# Designing a minibinder against a DUF3795 domain-containing protein from Chloroflexota

Target sequence: MDYVLDGYCGVYCGACPILLATKTGKLEEDQQCYGCKSEKPTGFCETCGIKACAINKEFEFCIQCNKLMACDLMLKFRSDTQYPYGQCVMKNMELIKEIGLPAWLEMQSKRWRCEKCGEPHSWYHETCSQCGQTVKDYKAEL

Starting binder sequence: QAAERRRRLSEEAREAYRRFRELVREKGVDFNTANRGDLDPNDPRYIAAELFYRFMELAPELLQVQ

The predicted pose of the binder on its target:
């Protein structure tokens, strides 16, 4: 099963704690996530209203929608205090629009790795789980 | 100790996901990415989102179940 690391809303799934845990082989099958756009998203992403809207309108990313700046779903998503990484998605989509998806994915794959040992880390890690080095979490992207 | 802390976090993660699945499947909770700041903390939608995000936070700590 192939990982798909971009989401409709500007999330980089490659640094999602669930996707990273999926790669370790320790998740039960019903917990696994291969990405928002993959064949096997987590149950949360299966029913996401933002994803459903983008699919219905045939958008690859929400930034293609001319109503994005007033979109209630995106405004609520970006202000959810229990999912603070959502604050990063507008800048992500703006960069995708500027440099293209392949270049953006390449940058993201490097951004979410420990600078000392190269171990991937999530949006929320403040220290590398492998070597203990301080890493930059999502707040550095705000 | 680090090993004991990880075992505790792993169990917490599995329990959070179990409770999340119960709310979504059994009670028909509409789990959306909408801002939960307007919801009462006792609202099942708030609780389901909190459980899912807690599982997401802890998923890297999961240990193999024997």
């Amino acid at each position: 099963m192939d990982y798909v690391l971009d989401g409709y809303c500007g999330v980089y799934c490659g640094a999602c704690p669930i996707l990273l845990a999926t790669k370790t082989g320790k998740l039960e099958e019903d917990q696994q996530c291969y990405g928002c756009k993959s064949e096997k998203p987590t149950g949360f992403c299966e029913t996401c209203g933002i994803k459903a809207c983008a699919i219905n309108k045939e958008f690859e990313f929400c930034i293609q929608c001319n109503k994005l700046m007033a979109c209630d779903l995106m405004l609520k998503f970006r202000s959810d205090t229990q999912y603070p990484y959502g604050q990063c998605v507008m800048k992500n989509m703006e960069l995708i629009k500027e440099i293209g998806l392949p270049a953006w994915l390449e940058m993201q794959s490097k951004r979410w790795r420990c600078e000392k040992c190269g171990e991937p880390h999530s949006w929320y890690h403040e220290t590398c789980s492998q070597c203990g080095q301080t890493v930059k979490d999502y707040k550095a992207e705000l | 100790q680090a090993a004991e802390r990880r075992r505790r976090l792993s169990e917490e993660a599995r329990e959070a996901y179990r409770r999340f699945r119960e709310l979504v499947r059994e009670k028909g909770v509409d789990f959306n990415t909408a801002n939960r700041g307007d919801l009462d903390p006792n609202d099942p939608r708030y609780i389901a989102a909190e459980l899912f995000y807690r599982f997401m936070e802890l998923a890297p700590e999961l240990l193999q179940v024997q």

All structures and binding outcomes described here are computed predictions, and none comes from a laboratory measurement.

## The two binder helices

What does Phe55Leu do in the binder's second helix, where the phenylalanine rests against target Ile18 and Gln31? It is expected to hurt binding badly, and the mutant has no reliable placement on the target. Leucine is also hydrophobic, but it probably cannot fill the space that the broad ring occupies.

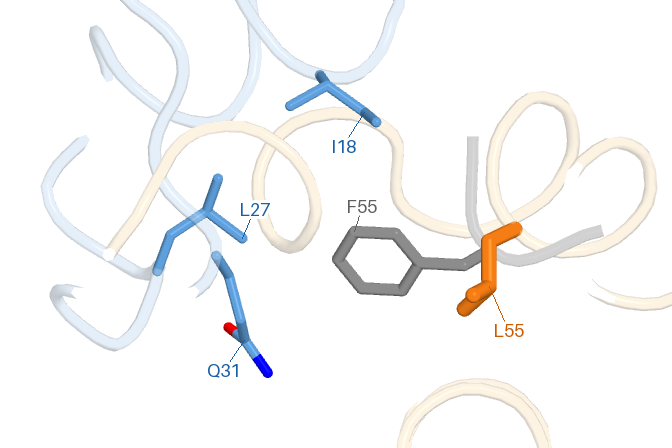
Phe55Leu, overlaid on the earlier design's pose, near target Ile18, Leu27 and Gln31, with the old side chain gray, the new one orange and target residues blue. In every panel, a dashed line is a polar contact in that particular model; the discussion ignores those that don't recur across predictions.

How does Arg21Asp fare in the first helix, where the arginine lies against target Asp30 and forms a salt bridge with it? This substitution is expected to hurt, and the model cannot dock the mutant with confidence. The likely cause is that an attraction between opposite charges gives way to two acids facing each other.

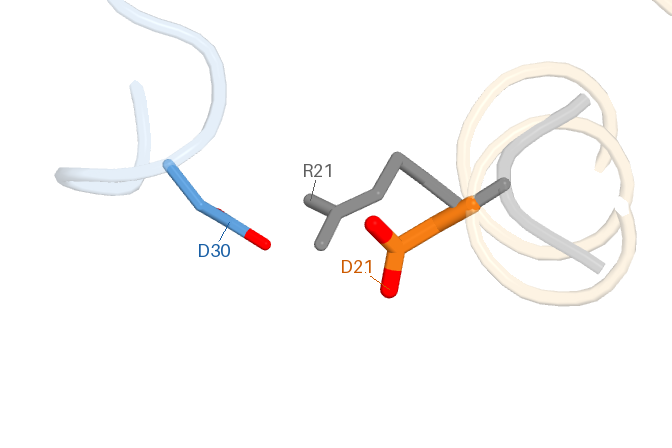
Arg21Asp beside target Asp30.

What about Phe55His, which puts a different ring at the site that meets target Ile18 and Gln31? A large loss of predicted binding follows, again without a trustworthy pose. Histidine is smaller and more polar, so the two mutants at this position suggest a need for both bulk and hydrophobicity. The starting design remains the current lead.

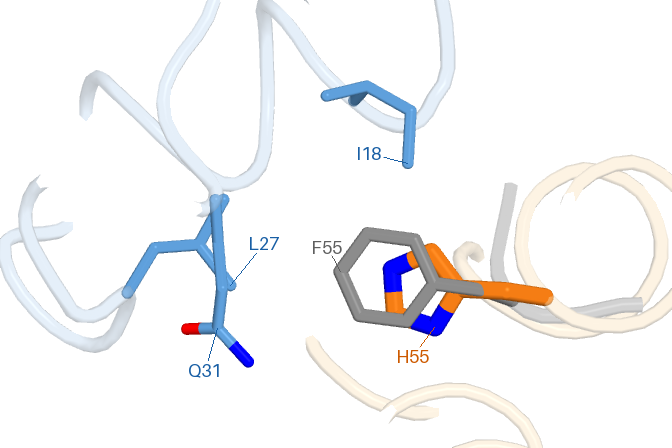
Phe55His near target Ile18, Leu27 and Gln31.

## The connecting loop and the first helix

What happens with Arg36Thr in the binder's loop, where the arginine pairs with target Asp80 and both touches and hydrogen-bonds to Gln82? The change is expected to help, and this mutant becomes the current lead. Thr36 hydrogen-bonds to both target residues and adds a backbone bond to Asp80. Binder Asn35 and Gly37 also gain contacts with Asp80, and binder Tyr46 meets Gln82. A short polar side chain may let the loop settle closer, outweighing the salt bridge.

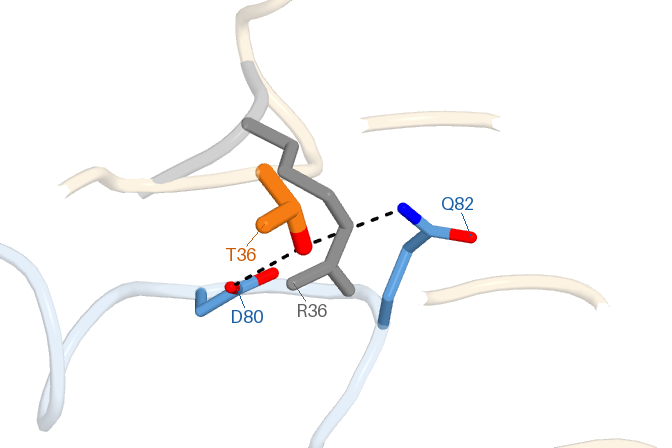
Arg36Thr with target Asp80 and Gln82.

How does Arg21Tyr compare with the arginine and its salt bridge to target Asp30? It is expected to hurt. The tyrosine only grazes Asp30, although binder Leu63 picks up contacts with target Leu20 and Thr24. As with aspartate, the missing positive charge is a plausible explanation.

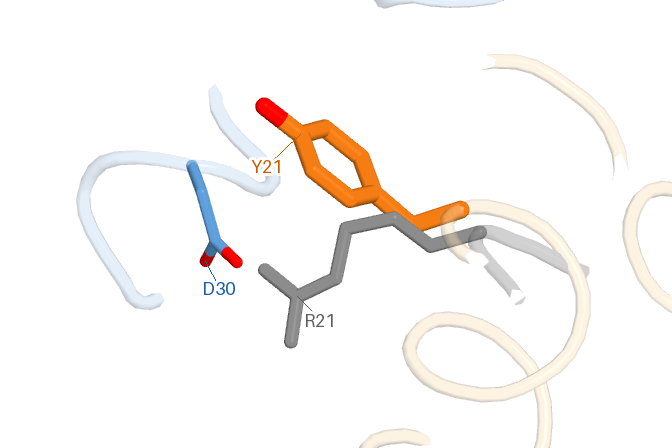
Arg21Tyr beside target Asp30.

What comes of Asn35Gln, at a loop residue that touches target Lys76 and Asp80 and hydrogen-bonds to Ser79? Lengthening the amide is expected to hurt. Gln35 keeps only the Lys76 contact, and binder Thr36 loses its backbone bond to Asp80. The thinner polar network may contribute, though these contacts alone do not settle the cause.

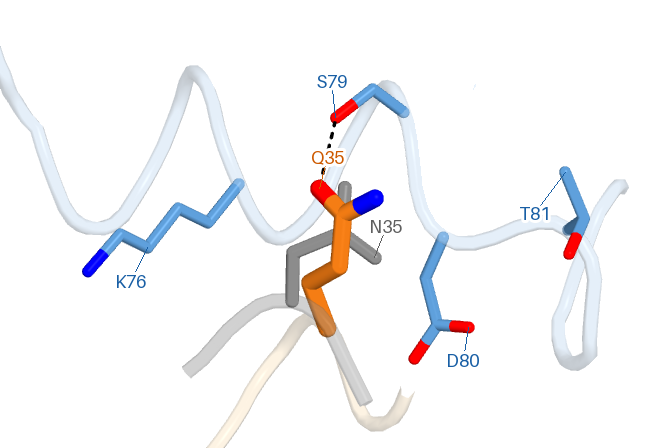
Asn35Gln among target Lys76, Ser79, Asp80 and Thr81.

## Position 60 and the polar edges

What does Pro60Lys do in the second helix, where the proline sits against target Pro17 and His125? It is expected to help greatly, and the mutant, which retains Thr36, is now the current lead. Lys60 keeps both contacts, reaches target Tyr124 and makes a backbone hydrogen bond to His125. Binder Ala59 and Leu63 gain target Pro17, and binder Phe55 gains Leu27, while binder Tyr17 loses Asp30 and Gly37 loses its bond to Asp80. Removing proline probably lets the helix seat better, and the long side chain can lie along the target's aromatic rings.

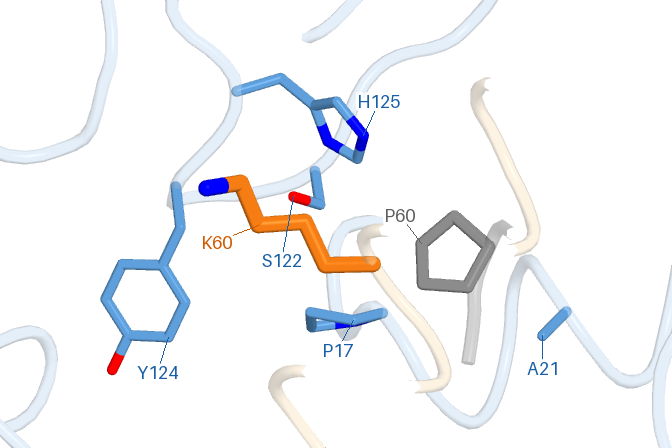
Pro60Lys near target Pro17, Tyr124 and His125.

Where does Arg25Tyr lead, given that this first-helix arginine forms a salt bridge with target Glu46? Predicted binding stays about level, so the current lead stands. Tyr25 hydrogen-bonds to Glu46 and the backbone of target Gly43 and rests on Thr47. Binder Tyr17 gains contacts while Phe20, Phe31 and Asn35 each lose one, and these shifts may cancel.

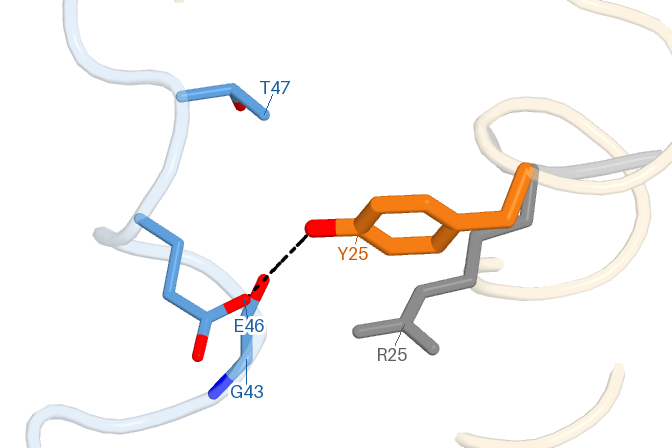
Arg25Tyr with target Gly43, Glu46 and Thr47.

What is the effect of Arg14Asn, at a first-helix residue that touches target Glu28 and pairs with its charge? Little change is expected. Asn14 hydrogen-bonds to target Gln31 instead, so one polar contact seems able to stand in for another here.

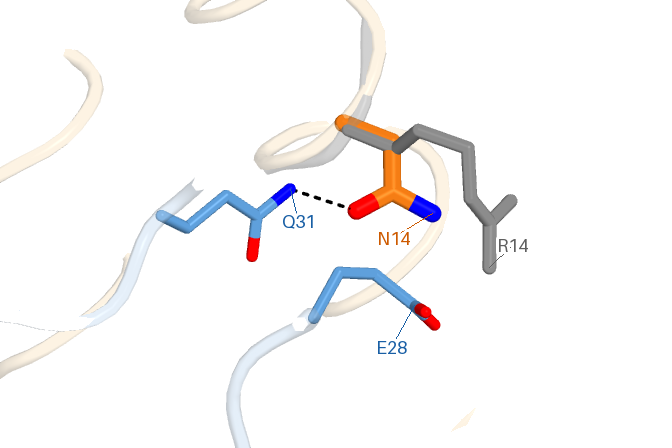
Arg14Asn near target Glu28 and Gln31.

How does Lys60Arg do, where the lysine lies along target Pro17, Tyr124 and His125 with a backbone bond to the histidine? The two are predicted to bind about equally, and lysine stays. Arg60 touches the same three residues without that bond. This suggests that a long, helix-compatible side chain matters more than the single hydrogen bond.

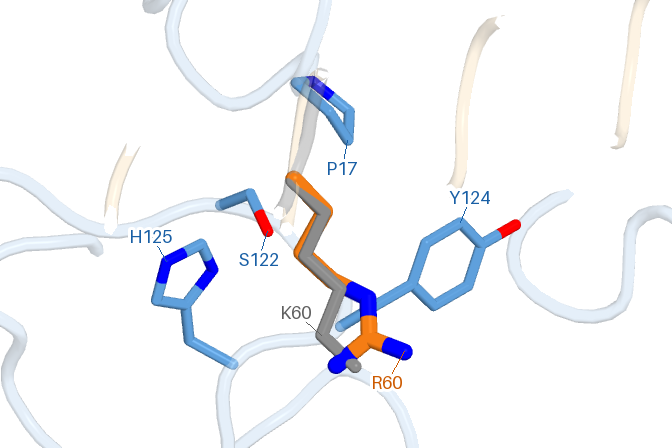
Lys60Arg against target Pro17, Tyr124 and His125.

What follows from Asn35Glu, when the asparagine touches target Lys76 and Asp80 and hydrogen-bonds to Ser79 and the Lys76 backbone? It is expected to make no real difference. Glu35 just brushes Lys76, and binder Thr36 loses a hydrogen bond to Asp80. The asparagine's bonds appear dispensable, and the contacts do not explain why glutamate is tolerated when glutamine, in an earlier lead, is not.

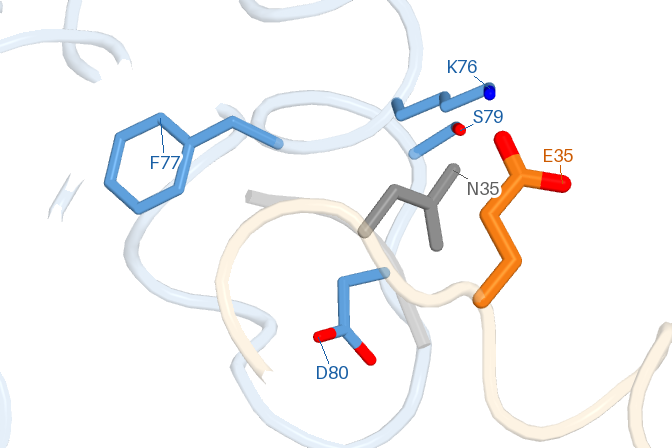
Asn35Glu among target Lys76, Phe77, Ser79 and Asp80.

## Along the helix flanks

What does Leu63Trp do near the end of the second helix, where the leucine nestles among target Pro17, Leu20, Ala21 and His125? The larger residue is expected to hurt. Trp63 keeps Leu20 and His125 but trades Pro17 and Ala21 for Thr24, Glu119 and Pro120, and binder Phe55 loses target Leu27. The ring may be too big for the leucine's niche, disturbing the packing nearby.

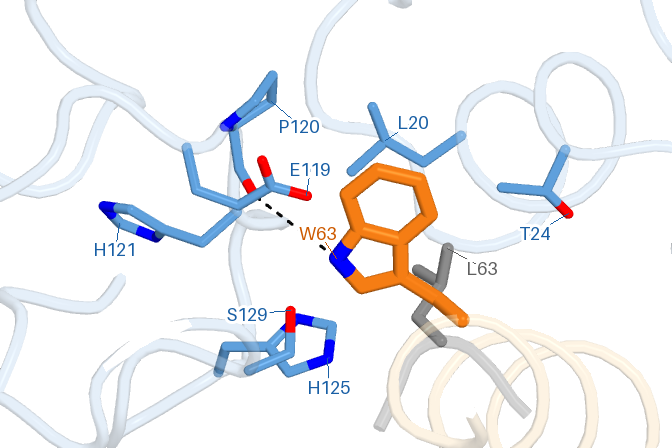
Leu63Trp near target Leu20, Thr24, Glu119, Pro120 and His125.

What about Glu11Asp, at a first-helix position with no consistent contact with the target? The prediction is essentially unchanged. Asp11 makes no lasting contact either, as fits a position outside the interface. Binder Thr36 loses a hydrogen bond to target Asp80 at no apparent cost.

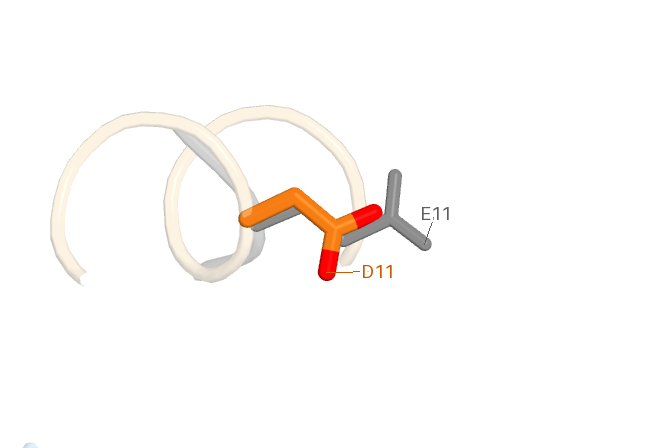
Glu11Asp, with no target residue close enough to draw.

How does Tyr46Gln fare in the second helix, where the tyrosine now only skims target Gln82? It is expected neither to help nor to hurt. The glutamine is just as marginal, suggesting that the ring contributes little. The salt bridge from binder Arg25 to target Glu46 also disappears without a clear penalty.

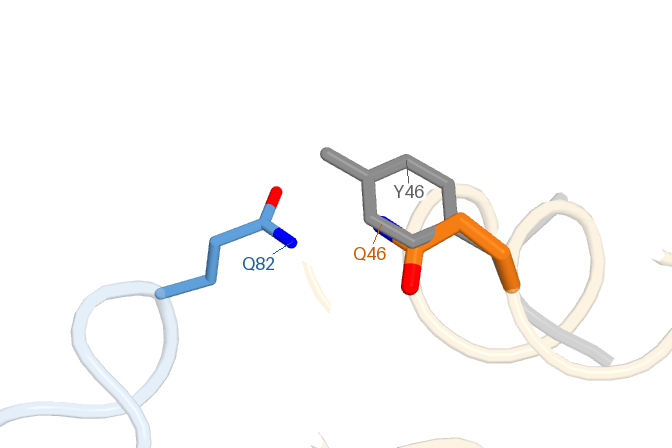
Tyr46Gln beside target Gln82.

What happens with Tyr17Arg in the first helix, where the tyrosine leans on target Gln31 and hydrogen-bonds to Thr42? This one is expected to hurt. Arg17 lies against target Gly43 and Phe44 instead. Binder Tyr53 and Met56 gain contacts, but Phe52 loses target Ile18, Met56 loses Tyr83 and Thr36 loses a bond to Asp80. The tyrosine ring may help hold the hydrophobic center in register.

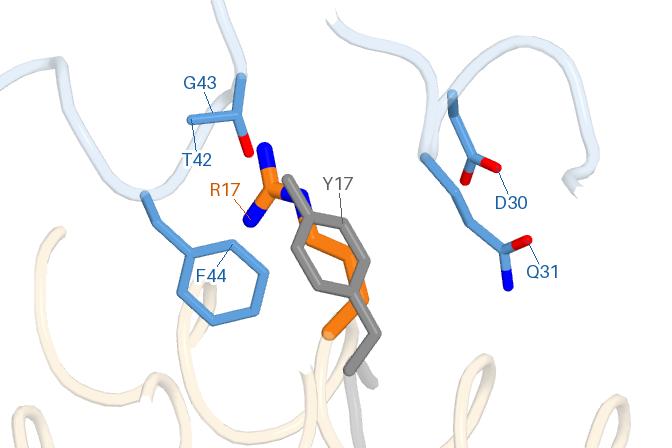
Tyr17Arg near target Gln31, Thr42, Gly43 and Phe44.

What does Ala13Arg bring to a first-helix site where the alanine scarcely reaches target Gln31? Binding is expected to suffer. Arg13 hydrogen-bonds to Gln31 and presses on target Leu27, which binder Phe55 no longer touches. Binder Tyr17 and Leu62 gain contacts, but Lys60 and Val65 lose their backbone bonds to target His125 and Lys26. The arginine probably crowds the second helix out of its preferred position.

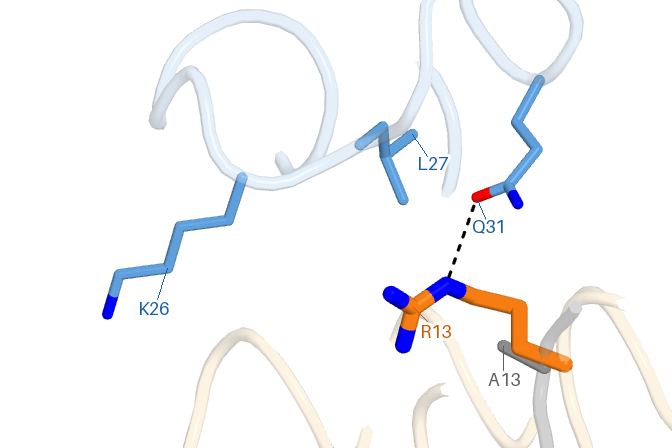
Ala13Arg with target Lys26, Leu27 and Gln31.

## The loop beside target Asp80

How does Asn35Arg compare with the asparagine and its contacts to target Lys76, Ser79 and Asp80? The expected effect is about neutral, leaving the current lead in place. Arg35 forms a salt bridge with Asp80 and touches target Phe77. Binder Tyr17 gains contacts, while Phe20, Thr36 and Phe52 each lose one. Since either charge is tolerated at position 35, charge pairing seems to count for little here.

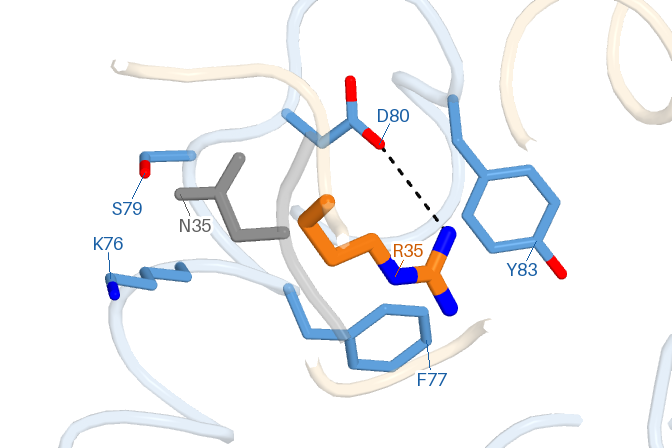
Asn35Arg among target Lys76, Phe77, Ser79, Asp80 and Tyr83.

What does Ala34Leu do at a loop position that makes only glancing contact with target Asp80? It is expected to help, and the mutant takes over as the current lead. Leu34 settles against target Phe44. Binder Asn32 gains a backbone-to-backbone bond with target Gly49, Glu50 bonds to Gln82, and Tyr53 meets Asp80. Covering more of the Phe44 ring plausibly anchors the loop, outweighing the lost links from binder Arg25 to target Glu46 and from Thr36 to Asp80.

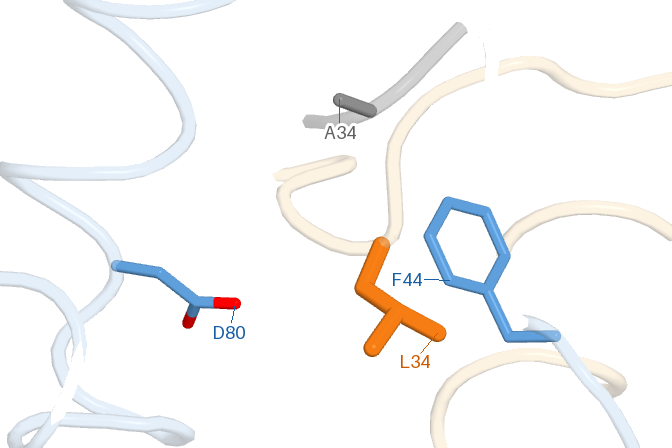
Ala34Leu near target Phe44 and Asp80, with the old binder overlaid on the new pose.

## What this target wants from a binder

The best design overall carries Ala34Leu + Arg36Thr + Pro60Lys. It is predicted to bind far better than the starting design, and its interface is modelled with confidence.

Final binder sequence: QAAERRRRLSEEAREAYRRFRELVREKGVDFNTLNTGDLDPNDPRYIAAELFYRFMELAKELLQVQ

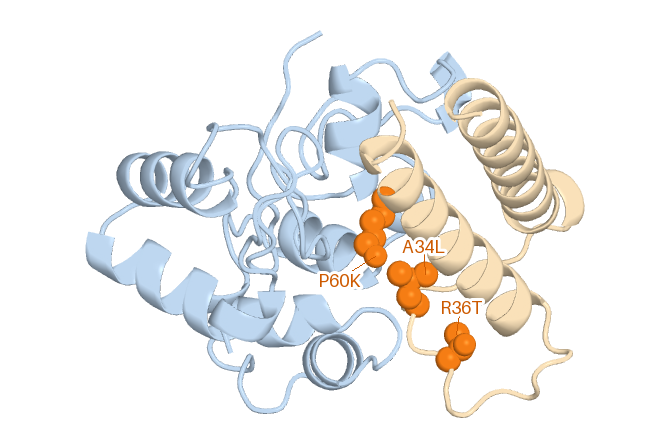
The final complex, with the target pale blue, the binder pale orange and the side chains that differ from the start shown as orange spheres.

The predictions favor a hydrophobic face on the second helix, with binder Phe52, Phe55, Met56, Ala59 and Leu63 covering the patch around target Pro17 and Ile18. Position 55 does best with phenylalanine and position 63 with leucine. At position 60, a long lysine or arginine suits target Tyr124 and His125, and lysine far outperforms proline.

In the loop, the predictions favor leucine at 34, joining binder Phe20, Phe31 and Phe52 around target Phe44. They prefer threonine to arginine at 36, although its own hydrogen bonds do not persist in the final model. In the first helix they favor a small residue at 13, tyrosine at 17 and arginine at 21, the last tested only in earlier leads. Binder positions 11, 14, 25 and 46 accept the substitutions tried, and 35 accepts glutamate or arginine.

The substitutions to avoid, on these predictions, are a smaller or more polar residue at 55, extra bulk at 13 or 63, arginine at 17, glutamine at 35 and loss of the positive charge at 21. New polar contacts at the edge seem to be worth little when they disturb the hydrophobic packing at the center.